# Antibody Fv Against an Acyl Carrier Protein: Design Review

Target, an acyl carrier protein from Bacteroidota (possibly one domain of a longer protein): MERDELLEMAREEIFDKMHEFNYINNIEVIDDVREDSNLSSDLAMDIFDLLEVLMGIEEKMDIRIPDDVFGDKSVDELTVGIFVDMLYDWFKSK

Starting antibody Fv, heavy-chain and light-chain variable domains: VH: EVQLVQSGAEVKKPGESLRISCKGSGYSLLDYFRTWVRQMPGKGLEWMGRIVRYFSDLNYSPSFQGHVTISADKSISTAYLQWSSLKASDTAMYYCARPGKGSYRHFAYWGQGTLVTVSS VL: DIQMTQSPSSLSASVGDRVTITCRASQSIYRVLNWYQQKPGKAPKLLIYAANRLQSGVPSRFSGSGSGTDFTLTISSLQPEDFATYYCQQSYDSRVLTFGQGTKVEIK

The predicted pose of the binder on its target:
């Protein structure tokens, strides 16, 4: 899988998860999931949202992402791009 | 069948250390999301904190920050709740819990509880 | 922190009665609210999640409603096995999860 393919999958999963959550809860829906979007400050994602996105990616790709893939980073340090880069770096190393 | 099995009841004195455990078994052994809940005698449920996959950050309720340590041994599907110095006010039932499939926002599975008694 | 306030603290009702328990959040939690049942000496049991979704294996006489700050758990026809304490719990603020103080339901 190429980085661009992983990026588009991640953007779709984040958009679908956050759009559904916001719609169900009558929150204004997000317009755009950009590569430079910060998961926390721009997309209002928390740890639960991120775990659910990761679970969705694992299911779609039929893989198990290692527990240490994000090292010492916290959720608020992740942009979509950084999130994808760290997953892609692991994916290429296998 | 998913099960959470907690370590047995403990009787301790103030100032002693203690670690209690919550071992997962069944189909979802590799998911280490564990939350800890305290119930003081005759009182309601209190969220203490959790440990999750991917992010080793431990999130603690402010009421428990610095008083307890939550950790895990992923190789044996076990979470721990630990005190370095127990107080009499730590006397309570302690539950561990985890989510079901599909969402981390509710706790579908609960351990049987560990009664901790701290008295002189 | 988001405070969760349940009402009433306790109630008594007869078998077959419709029982309503309310839960109020100190700020909007949208629909990110769970209900648990706890019988004496037992671990809590999940009944309702996401305000109105019934957990698998829970009898259909249990239902939940509400959004924002005001939520309701309803037992449409109270049964003897429903004697328990009920807790609401919010998971909207992932930093600090909070429970209501509990509502004890006693069967007359």
């Amino acid at each position: 899988m190429e980085r661009d393919e992983l990026l588009e999958m991640a953007r779709e999963e984040i958009f679908d998860k956050m759009h559904e959550f916001n719609y169900i809860n009558n929150i204004e829906v997000i317009d755009d999931v950009r590569e430079d979007s910060n998961l926390s400050s721009d997309l209002a994602m928390d740890i639960f949202d991120l775990l659910e996105v990761l679970m969705g990616i694992e299911e779609k790709m039929d893989i198990r992402i290692p527990d240490d893939v994000f090292g010492d980073k916290s959720v608020d340090e992740l942009t979509v791009g950084i999130f994808v880069d760290m997953l892609y770096d692991w994916f290429k190393s296998k | 069948e998913v099960q959470l099995v907690q370590s047995g009841a403990e009787v301790k004195k103030p100032g002693e250390s203690l670690r209690i455990s919550c071992k997962g078994s069944g189909y979802s052994l590799l998911d280490y999301f564990r939350t800890w809940v305290r119930q003081m005698p005759g009182k309601g449920l209190e969220w203490m904190g959790r440990i999750v996959r991917y992010f080793s950050d431990l999130n603690y309720s402010p009421s428990f920050q610095g008083h307890v340590t939550i950790s895990a041994d992923k190789s044996i599907s076990t979470a721990y709740l630990q005190w370095s110095s127990l107080k009499a006010s730590d006397t309570a039932m302690y539950y561990c819990a985890r989510p079901g499939k599909g969402s981390y926002r509710h706790f579908a599975y609960w351990g049987q509880g560990t009664l901790v008694t701290v008295s002189s | 922190d988001i405070q969760m306030t349940q009402s009433p603290s306790s109630l008594s009702a007869s078998v077959g009665d419709r029982v309503t328990i309310t839960c109020r959040a100190s700020q909007s939690i949208y629909r990110v609210l769970n209900w648990y049942q706890q019988k004496p000496g037992k671990a809590p049991k999940l009944l309702i999640y996401a305000a109105n979704r019934l957990q698998s294996g829970v009898p259909s006489r249990f239902s939940g409603s509400g959004s924002g700050t005001d939520f309701t758990l309803t037992i449409s026809s109270l049964q003897p096995e429903d004697f328990a304490t009920y807790y609401c719990q919010q998971s909207y603020d992932s930093r600090v999860l909070t429970f209501g103080q509990g509502t004890k339901v006693e069967i007359k």

Acyl carrier proteins shuttle growing acyl chains between the enzymes of fatty acid synthesis. Every structure and outcome below came from computation; none is an experimental result. Antibody residues carry a chain label and are numbered sequentially along each chain; residues without one belong to the target.

The site combined an oily surface, including Ile47, Phe48, Leu50, Leu51, Leu54, Met55 and Phe70, with acidic residues Asp46, Asp49, Glu52, Glu58 and Asp67. In the starting model, heavy-chain Phe55 and Tyr54 covered much of the oily surface, while heavy-chain Arg53 and Arg105 formed salt bridges with acids. The light chain touched Phe21, Ile24, Asn25, Ile27, Asp46 and Phe48.

Each design was compared with the parent sequence, the best version so far, and replaced it only when predicted to be better.

## 1. Heavy-chain Arg105 to Trp, light-chain Ser94 to His

In the parent sequence, heavy-chain Arg105 made salt bridges with Asp46 and Asp49 and lay against Phe48. Light-chain Ser94 hydrogen-bonded to Asp46 and touched Phe48. The paired mutations were computed to be unfavorable. Trp105 kept a hydrogen bond to Asp46 and touched Ile47 and Phe48, while His94 kept only contact with Asp46. The pose also shifted. Losing a positive charge beside two acids probably contributed.

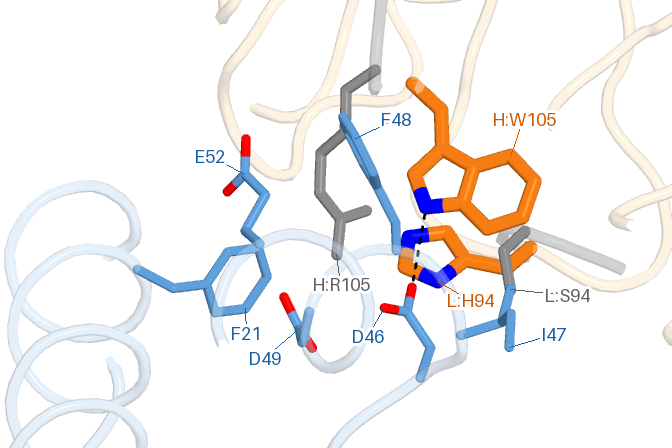
Heavy-chain Arg105 to Trp and light-chain Ser94 to His near Asp46, Phe48 and Asp49, with old side chains gray, new ones orange and target residues blue. These views use one predicted model apiece and draw its polar contacts as dashes; only those that persist from model to model count as bonds in the text.

## 2. Heavy-chain Gly102 to Ala, light-chain Ser91 to Gly

Both original residues sat at the edge of the interface, Gly102 near Glu52 and Ser91 near Phe48. The design carried a predicted loss. Ala102 made only slight contact with Glu52 and Met55, and Gly91 made none that lasted. Nearby, heavy-chain Ser103 lost its hydrogen bond to Glu52 and Tyr104 lost Leu51. Even a small side chain at 102 may have disturbed its neighbors, though the pairing leaves this uncertain.

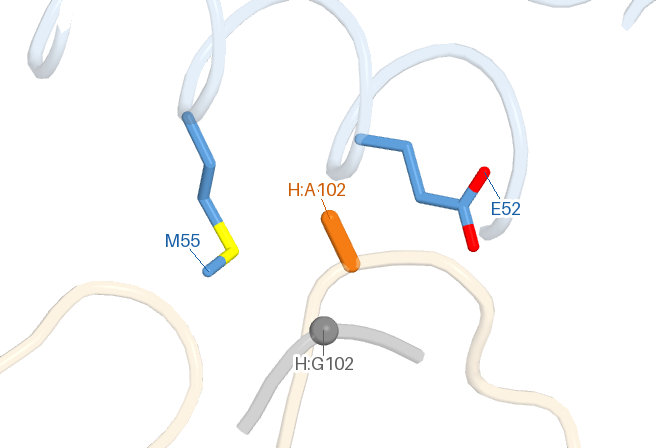
Heavy-chain Gly102 to Ala beside Glu52 and Met55.

## 3. Heavy-chain Arg50 to Ala, heavy-chain Ser103 to Lys

Arg50 had only marginal contact with Ile47 and Phe48, whereas Ser103 hydrogen-bonded to Glu52. With both replaced, the modelled interface deteriorated. Ala50 had no lasting contact. Lys103 turned up beside Lys17 and Phe21, hydrogen-bonding to the backbone of Lys17, and Tyr104 lost Phe48 and Leu51. Placing one lysine near another was probably unhelpful.

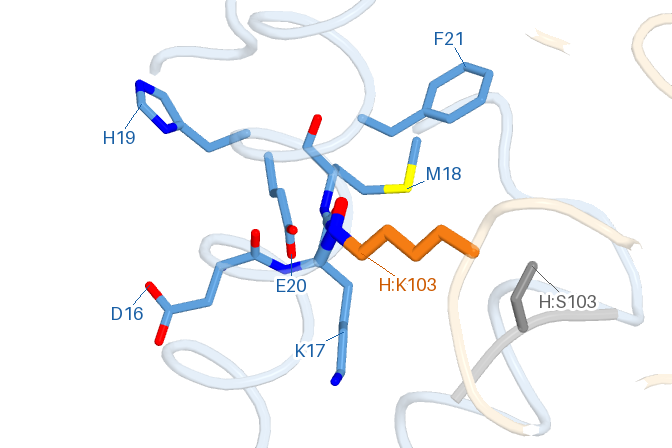
Heavy-chain Ser103 to Lys near Lys17, Glu20 and Phe21, with the parent antibody laid onto the new pose.

## 4. Heavy-chain Tyr54 to Ile, heavy-chain Tyr104 to Leu

Tyr54 spanned Leu51, Leu54, Ile65, Pro66, Asp67, Val69 and Phe70, and hydrogen-bonded to Glu58. Tyr104 touched Phe48, Leu51, Glu52 and Met55, with a hydrogen bond from its backbone to Glu52. The predicted binding was essentially unchanged, so the parent sequence stayed. Ile54 kept only Asp67, Val69 and Phe70, yet Leu104 retained every listed contact of Tyr104. The contacts do not explain why the losses at 54 cost so little.

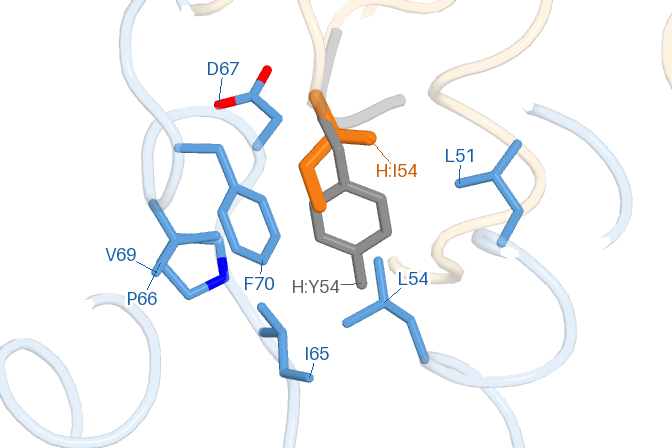
Heavy-chain Tyr54 to Ile beside Leu51, Leu54, Pro66, Asp67 and Phe70.

## 5. Heavy-chain Arg53 to Leu, heavy-chain Phe55 to Ile

Arg53 formed salt bridges with Glu58 and Asp67, although Arg64 brought a like charge close by. Phe55 filled an oily patch made by Ile47, Leu50, Phe70, Val75 and Leu78. Together the mutations produced a large predicted loss. The model could not place the complex reliably, so no new contacts can be described. Removing a charge that faced acids and shrinking an aromatic side chain may both have hurt.

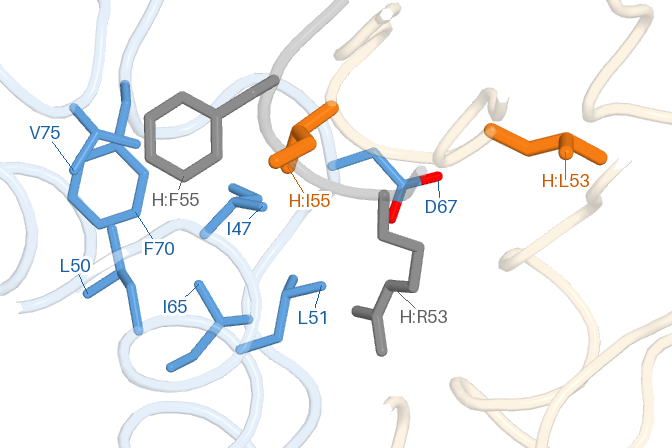
Heavy-chain Arg53 to Leu and Phe55 to Ile, laid onto the earlier pose, near Ile47, Leu50, Asp67 and Phe70.

## 6. Heavy-chain Leu30 to Ile, heavy-chain Arg105 to Leu

Leu30 had no steady contact with the target, while Arg105 bridged to Asp46 and Asp49. This design was computed to be strongly unfavorable, again without a dependable pose. Leu105 could not replace the lost positive charge, the likelier problem given how similar leucine and isoleucine are. That remains an inference, since the mutations were not separated.

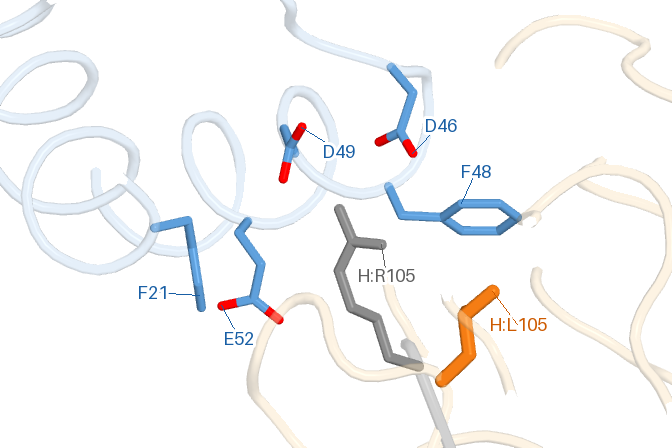
Heavy-chain Arg105 to Leu near Asp46, Phe48 and Asp49.

## 7. Heavy-chain Tyr54 to Lys, heavy-chain Asp57 to Ser

Tyr54 was the broad contact described in design 4; Asp57 only grazed Ser74. The modelled interface deteriorated severely, and its arrangement could not be predicted with confidence. Lysine could have answered the nearby acids, but it also put a charge among Leu51, Leu54 and Pro66, a plausible cost that the oily Ile54 had avoided.

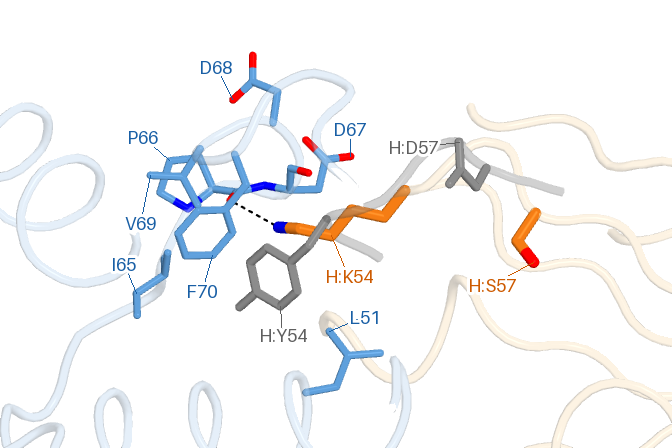
Heavy-chain Tyr54 to Lys and Asp57 to Ser near Leu51, Pro66, Asp67 and Phe70.

## 8. Heavy-chain Gly102 to Leu, light-chain Ser94 to Lys

Gly102 sat lightly near Glu52, and light-chain Ser94 hydrogen-bonded to Asp46 while touching Phe48. A large predicted loss followed, with no trustworthy placement of the complex. Charge alone would have suited Lys94 beside Asp46, so it does not explain the result. The bulk of Leu102 is a possible cause, in keeping with the weaker result for Ala102.

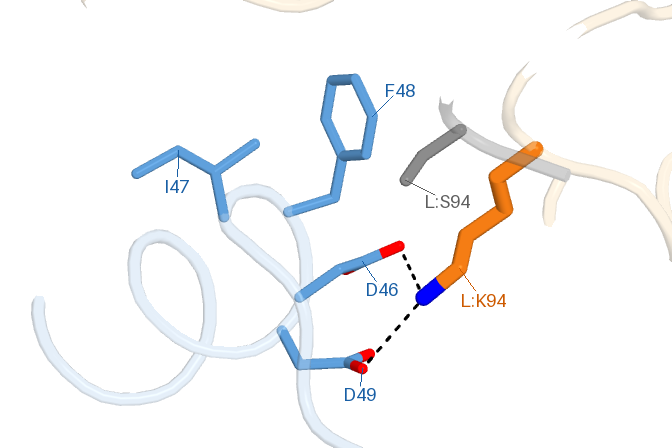
Light-chain Ser94 to Lys near Asp46, Phe48 and Asp49.

## 9. Heavy-chain Tyr32 to Lys, heavy-chain Tyr104 to Phe

Tyr32 made slight contact with Asp67. Tyr104 lay against Phe48, Leu51, Glu52 and Met55, and its backbone hydrogen-bonded to Glu52. The pair brought a predicted gain, and both mutations entered the parent sequence. Lys32 formed a salt bridge with Asp67, while Phe104 preserved every listed contact of Tyr104. The new pairing of opposite charges probably helped, but the share owed to each mutation is unknown.

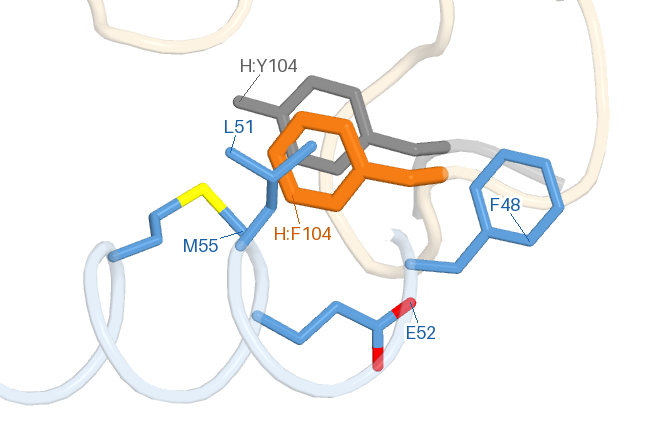
Heavy-chain Tyr104 to Phe among Phe48, Leu51, Glu52 and Met55.

## 10. Heavy-chain Phe55 to Glu, light-chain Ser91 to Phe

Phe55 now touched Ile47, Leu50, Leu54, Phe70 and Leu78, while light-chain Ser91 remained marginal near Phe48. The design was computed to be highly unfavorable. Glu55 had no steady target contact, and heavy-chain Arg53 lost its salt bridge with Asp67. Light-chain Phe91 did gain contact with Phe48. A negative charge was probably a poor replacement for an aromatic ring in this oily patch.

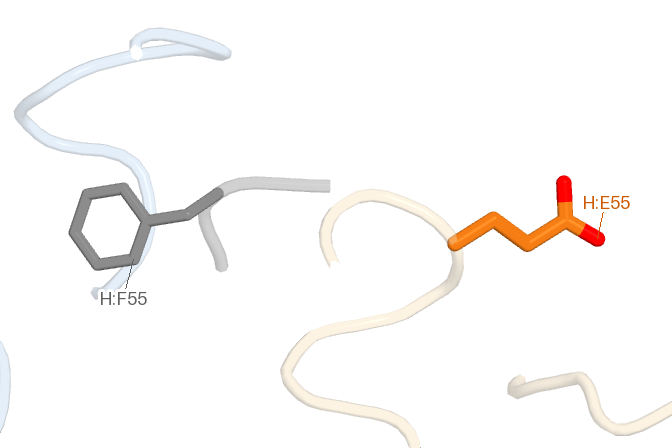
Heavy-chain Phe55 to Glu, with the parent antibody laid onto the new pose and no target residue close enough to be drawn.

## 11. Heavy-chain Asp57 to Ile, light-chain Arg31 to His

Asp57 lay against Ile47. Light-chain Arg31 used its side chain to hydrogen-bond to the backbone of Ile24, and its own backbone to hydrogen-bond to Asn25. The modelled interface deteriorated sharply. Ile57 touched both Ile47 and Phe48, but His31 exchanged its former partners for Tyr23. Elsewhere, heavy-chain Val52 lost Leu51 and Phe55 lost Leu78. These losses fit the outcome without showing which mutation caused it.

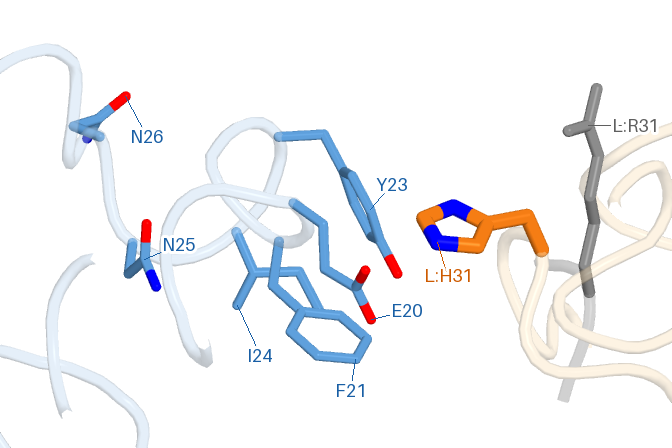
Light-chain Arg31 to His near Tyr23, Ile24 and Asn25.

## 12. Heavy-chain Phe55 to Met, heavy-chain Phe104 to Tyr

Phe55 occupied its oily patch, and Phe104 touched Phe48, Leu51, Glu52 and Met55. Changing them together gave a predicted loss. Met55 still reached Ile47, Leu50 and Phe70, adding Lys73, Ser74 and Val75. Tyr104 moved to Glu20 and lost all its former partners. A new salt bridge from heavy-chain Lys101 to Glu59 did not offset the damage. Loss of the oily contacts around 104 was a likely factor.

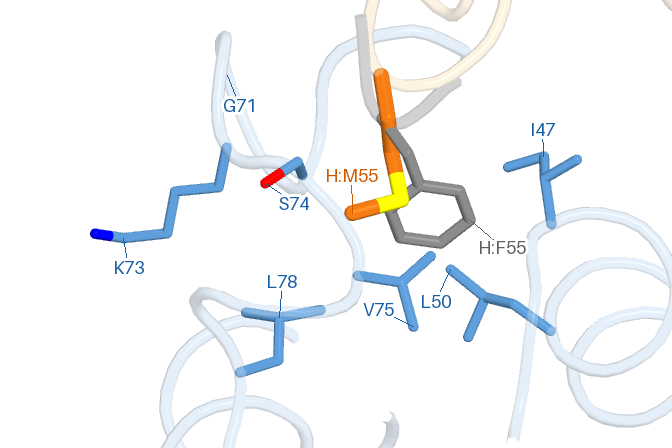
Heavy-chain Phe55 to Met near Ile47, Leu50, Lys73 and Val75.

## 13. Heavy-chain Lys32 to Ile, heavy-chain Phe104 to Gly

Lys32 held its salt bridge with Asp67, and Phe104 still lay against its four partners. Replacing both was computed to be unfavorable. Ile32 touched Leu51 instead of pairing with the acid, and Gly104 only skimmed Phe48 and Glu52. The design gave up a charge pair and an aromatic side chain at once; either loss could plausibly have weakened the predicted binding.

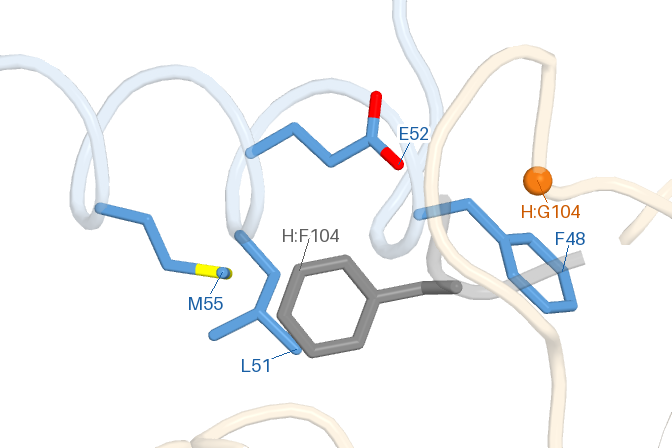
Heavy-chain Phe104 to Gly near Phe48, Leu51, Glu52 and Met55.

## 14. Heavy-chain Val52 to Ile, heavy-chain Ser103 to Gly

Val52 touched Leu51, and Ser103 hydrogen-bonded to Glu52. The modelled interface improved with both mutations, which joined the parent sequence. Ile52 reached Ile47 as well as Leu51, while Gly103 gave up the hydrogen bond and kept only slight contact with Glu52. The slightly larger oily side chain at 52 probably helped, though the effect of Gly103 was not isolated.

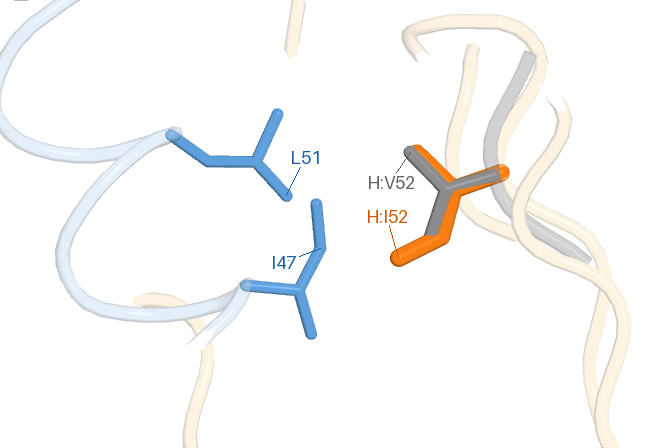
Heavy-chain Val52 to Ile beside Ile47 and Leu51.

## 15. Heavy-chain Leu30 to Val, Tyr54 to Phe and Phe104 to Tyr, light-chain Ser91 to Asn

Leu30 touched Met55. Tyr54 covered the Leu51 to Asp67 region and hydrogen-bonded to the backbone of Ile65. Phe104 kept its four-residue contact, and light-chain Ser91 sat near Phe48. Combined, the four mutations gave a large predicted loss. Val30 held Met55, and Asn91 gained firmer contact with Phe48. Phe54 lost the hydrogen bond, however, and Tyr104 shifted to Glu20 and Ile24. The move at 104 resembled design 12 and may have contributed, but four changes cannot be untangled.

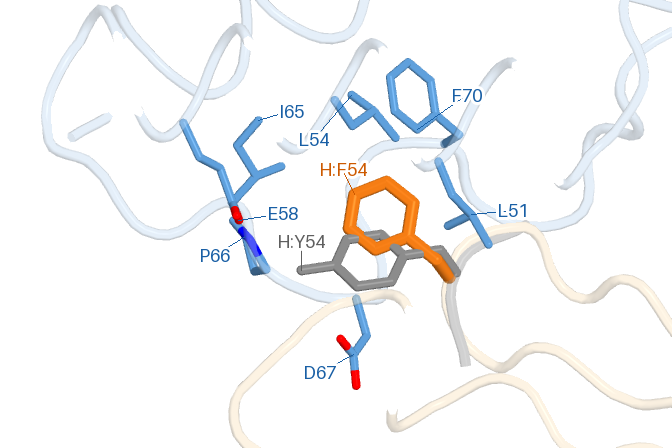
Heavy-chain Tyr54 to Phe near Leu51, Leu54, Ile65, Pro66 and Asp67.

## 16. Heavy-chain Ser28 to Thr, Leu30 to Tyr and Phe33 to Tyr, light-chain Tyr30 to Gly

Ser28 came near Arg64, Leu30 touched Met55, and Phe33 touched Phe48. Light-chain Tyr30 lay against Asn25 and Ile27. This set was computed to be favorable, and all four mutations were carried forward. Heavy-chain Tyr30 and Tyr33 kept the contacts of the residues they replaced; Thr28 had no steady contact, and light-chain Gly30 only brushed Asn25. Heavy-chain Ser56 gained a hydrogen bond to the backbone of Asp72, and Phe55 regained Leu54. Those gains may have helped, but no single mutation can be credited.

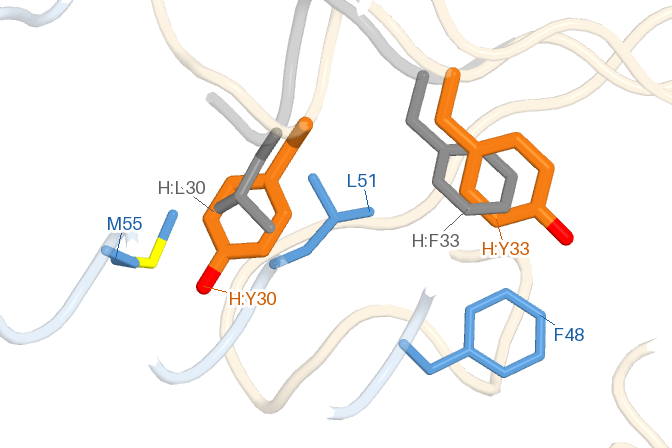
Heavy-chain Leu30 to Tyr and Phe33 to Tyr near Phe48, Leu51 and Met55.

## 17. Heavy-chain Tyr33 to Leu, heavy-chain Phe55 to Tyr

Tyr33 touched Phe48, while Phe55 spread across Ile47, Leu50, Leu51, Leu54, Phe70 and Leu78. A large predicted loss resulted. Leu33 still met Phe48, but Tyr55 lost Leu51, Leu54 and Leu78 while gaining Lys73. Heavy-chain Ser56 also lost its contacts with Asp72. Tyrosine's added polarity may have suited the oily patch poorly, though the mutation at 33 clouds that reading.

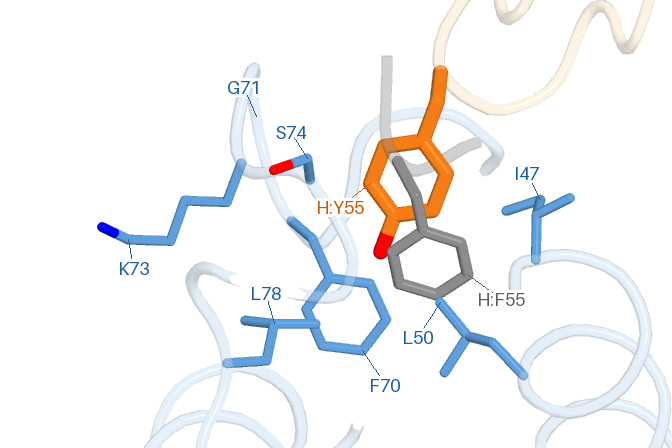
Heavy-chain Phe55 to Tyr near Ile47, Leu50, Phe70 and Lys73.

## 18. Heavy-chain Tyr27 to Gln, heavy-chain Leu29 to Glu

Tyr27 hydrogen-bonded to Arg64 through its backbone, and Leu29 lay against Leu54, Met55 and Glu58. The mutations left the predicted binding about level, and the parent sequence was retained. Glu29 formed a salt bridge with Arg64, but Gln27 had no steady contact. Heavy-chain Lys32 exchanged Asp67 for Glu58, and Ser56 lost its hydrogen bond to Asp72. The new charge pair was probably offset by losses elsewhere.

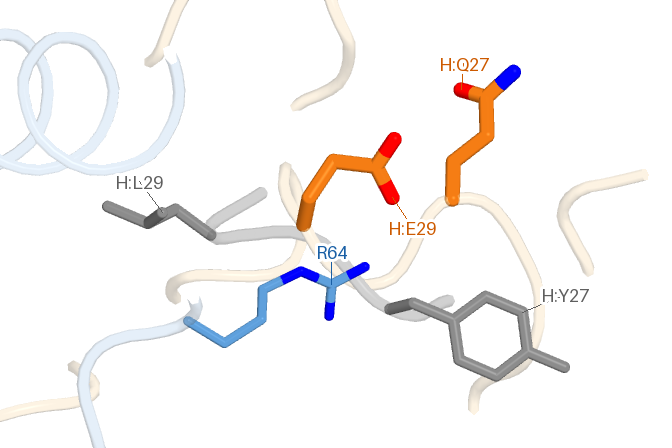
Heavy-chain Tyr27 to Gln and Leu29 to Glu near Arg64, with the parent antibody laid onto the new pose.

## The final design

The best design was the parent sequence formed in design 16, uniting the mutations from designs 9, 14 and 16. It was computed to be a large improvement over the start.

Final antibody Fv, heavy-chain and light-chain variable domains: VH: EVQLVQSGAEVKKPGESLRISCKGSGYTLYDKYRTWVRQMPGKGLEWMGRIIRYFSDLNYSPSFQGHVTISADKSISTAYLQWSSLKASDTAMYYCARPGKGGFRHFAYWGQGTLVTVSS VL: DIQMTQSPSSLSASVGDRVTITCRASQSIGRVLNWYQQKPGKAPKLLIYAANRLQSGVPSRFSGSGSGTDFTLTISSLQPEDFATYYCQQSYDSRVLTFGQGTKVEIK

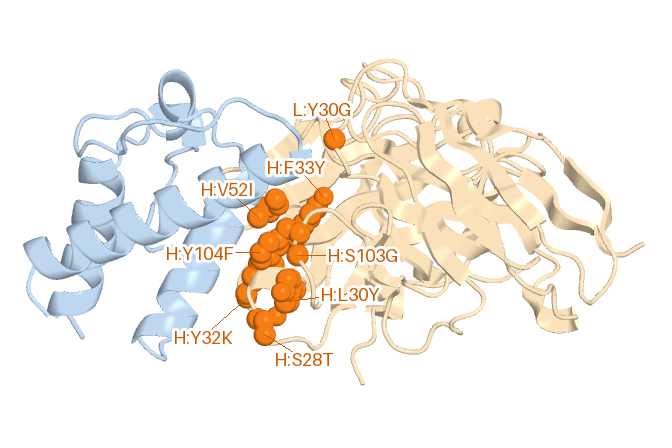
The whole final complex, with the target pale blue, the antibody pale orange and side chains that differ from the start shown as orange spheres.

## What this target wanted from a binder

The predictions favored a large, oily aromatic at heavy-chain 55, set against Ile47, Leu50, Leu54 and Phe70. Ile, Glu, Met and Tyr all appeared there in weaker designs, though always with a second mutation. Heavy-chain 104 favored Phe over Tyr or Gly in the later parent sequences; Leu was tolerated in the first. Isoleucine at 52 suited neighboring Ile47 and Leu51, and Tyr at 30 and 33 belonged to a favorable set.

Positive charge was favored where acids clustered: Arg105 facing Asp46 and Asp49, Arg53 and Lys32 facing Asp67. Designs that removed these charges were predicted to be worse, again never in isolation. Position 54 was less clear. Tyr served well and Ile was tolerated alongside Leu104, whereas Lys and Phe appeared in much weaker combinations.

The predictions advised against charge in the oily patch at 55, and cautioned against enlarging Gly102. Position 103 accepted Gly in a better design, while Lys appeared in a worse one. On the light chain, keeping Arg31 near Ile24 and Asn25 and Ser94 near Asp46 was the safer course, while Gly30 was acceptable within its favorable set. Single mutations at 54, 55 and 104 would best resolve the remaining doubt.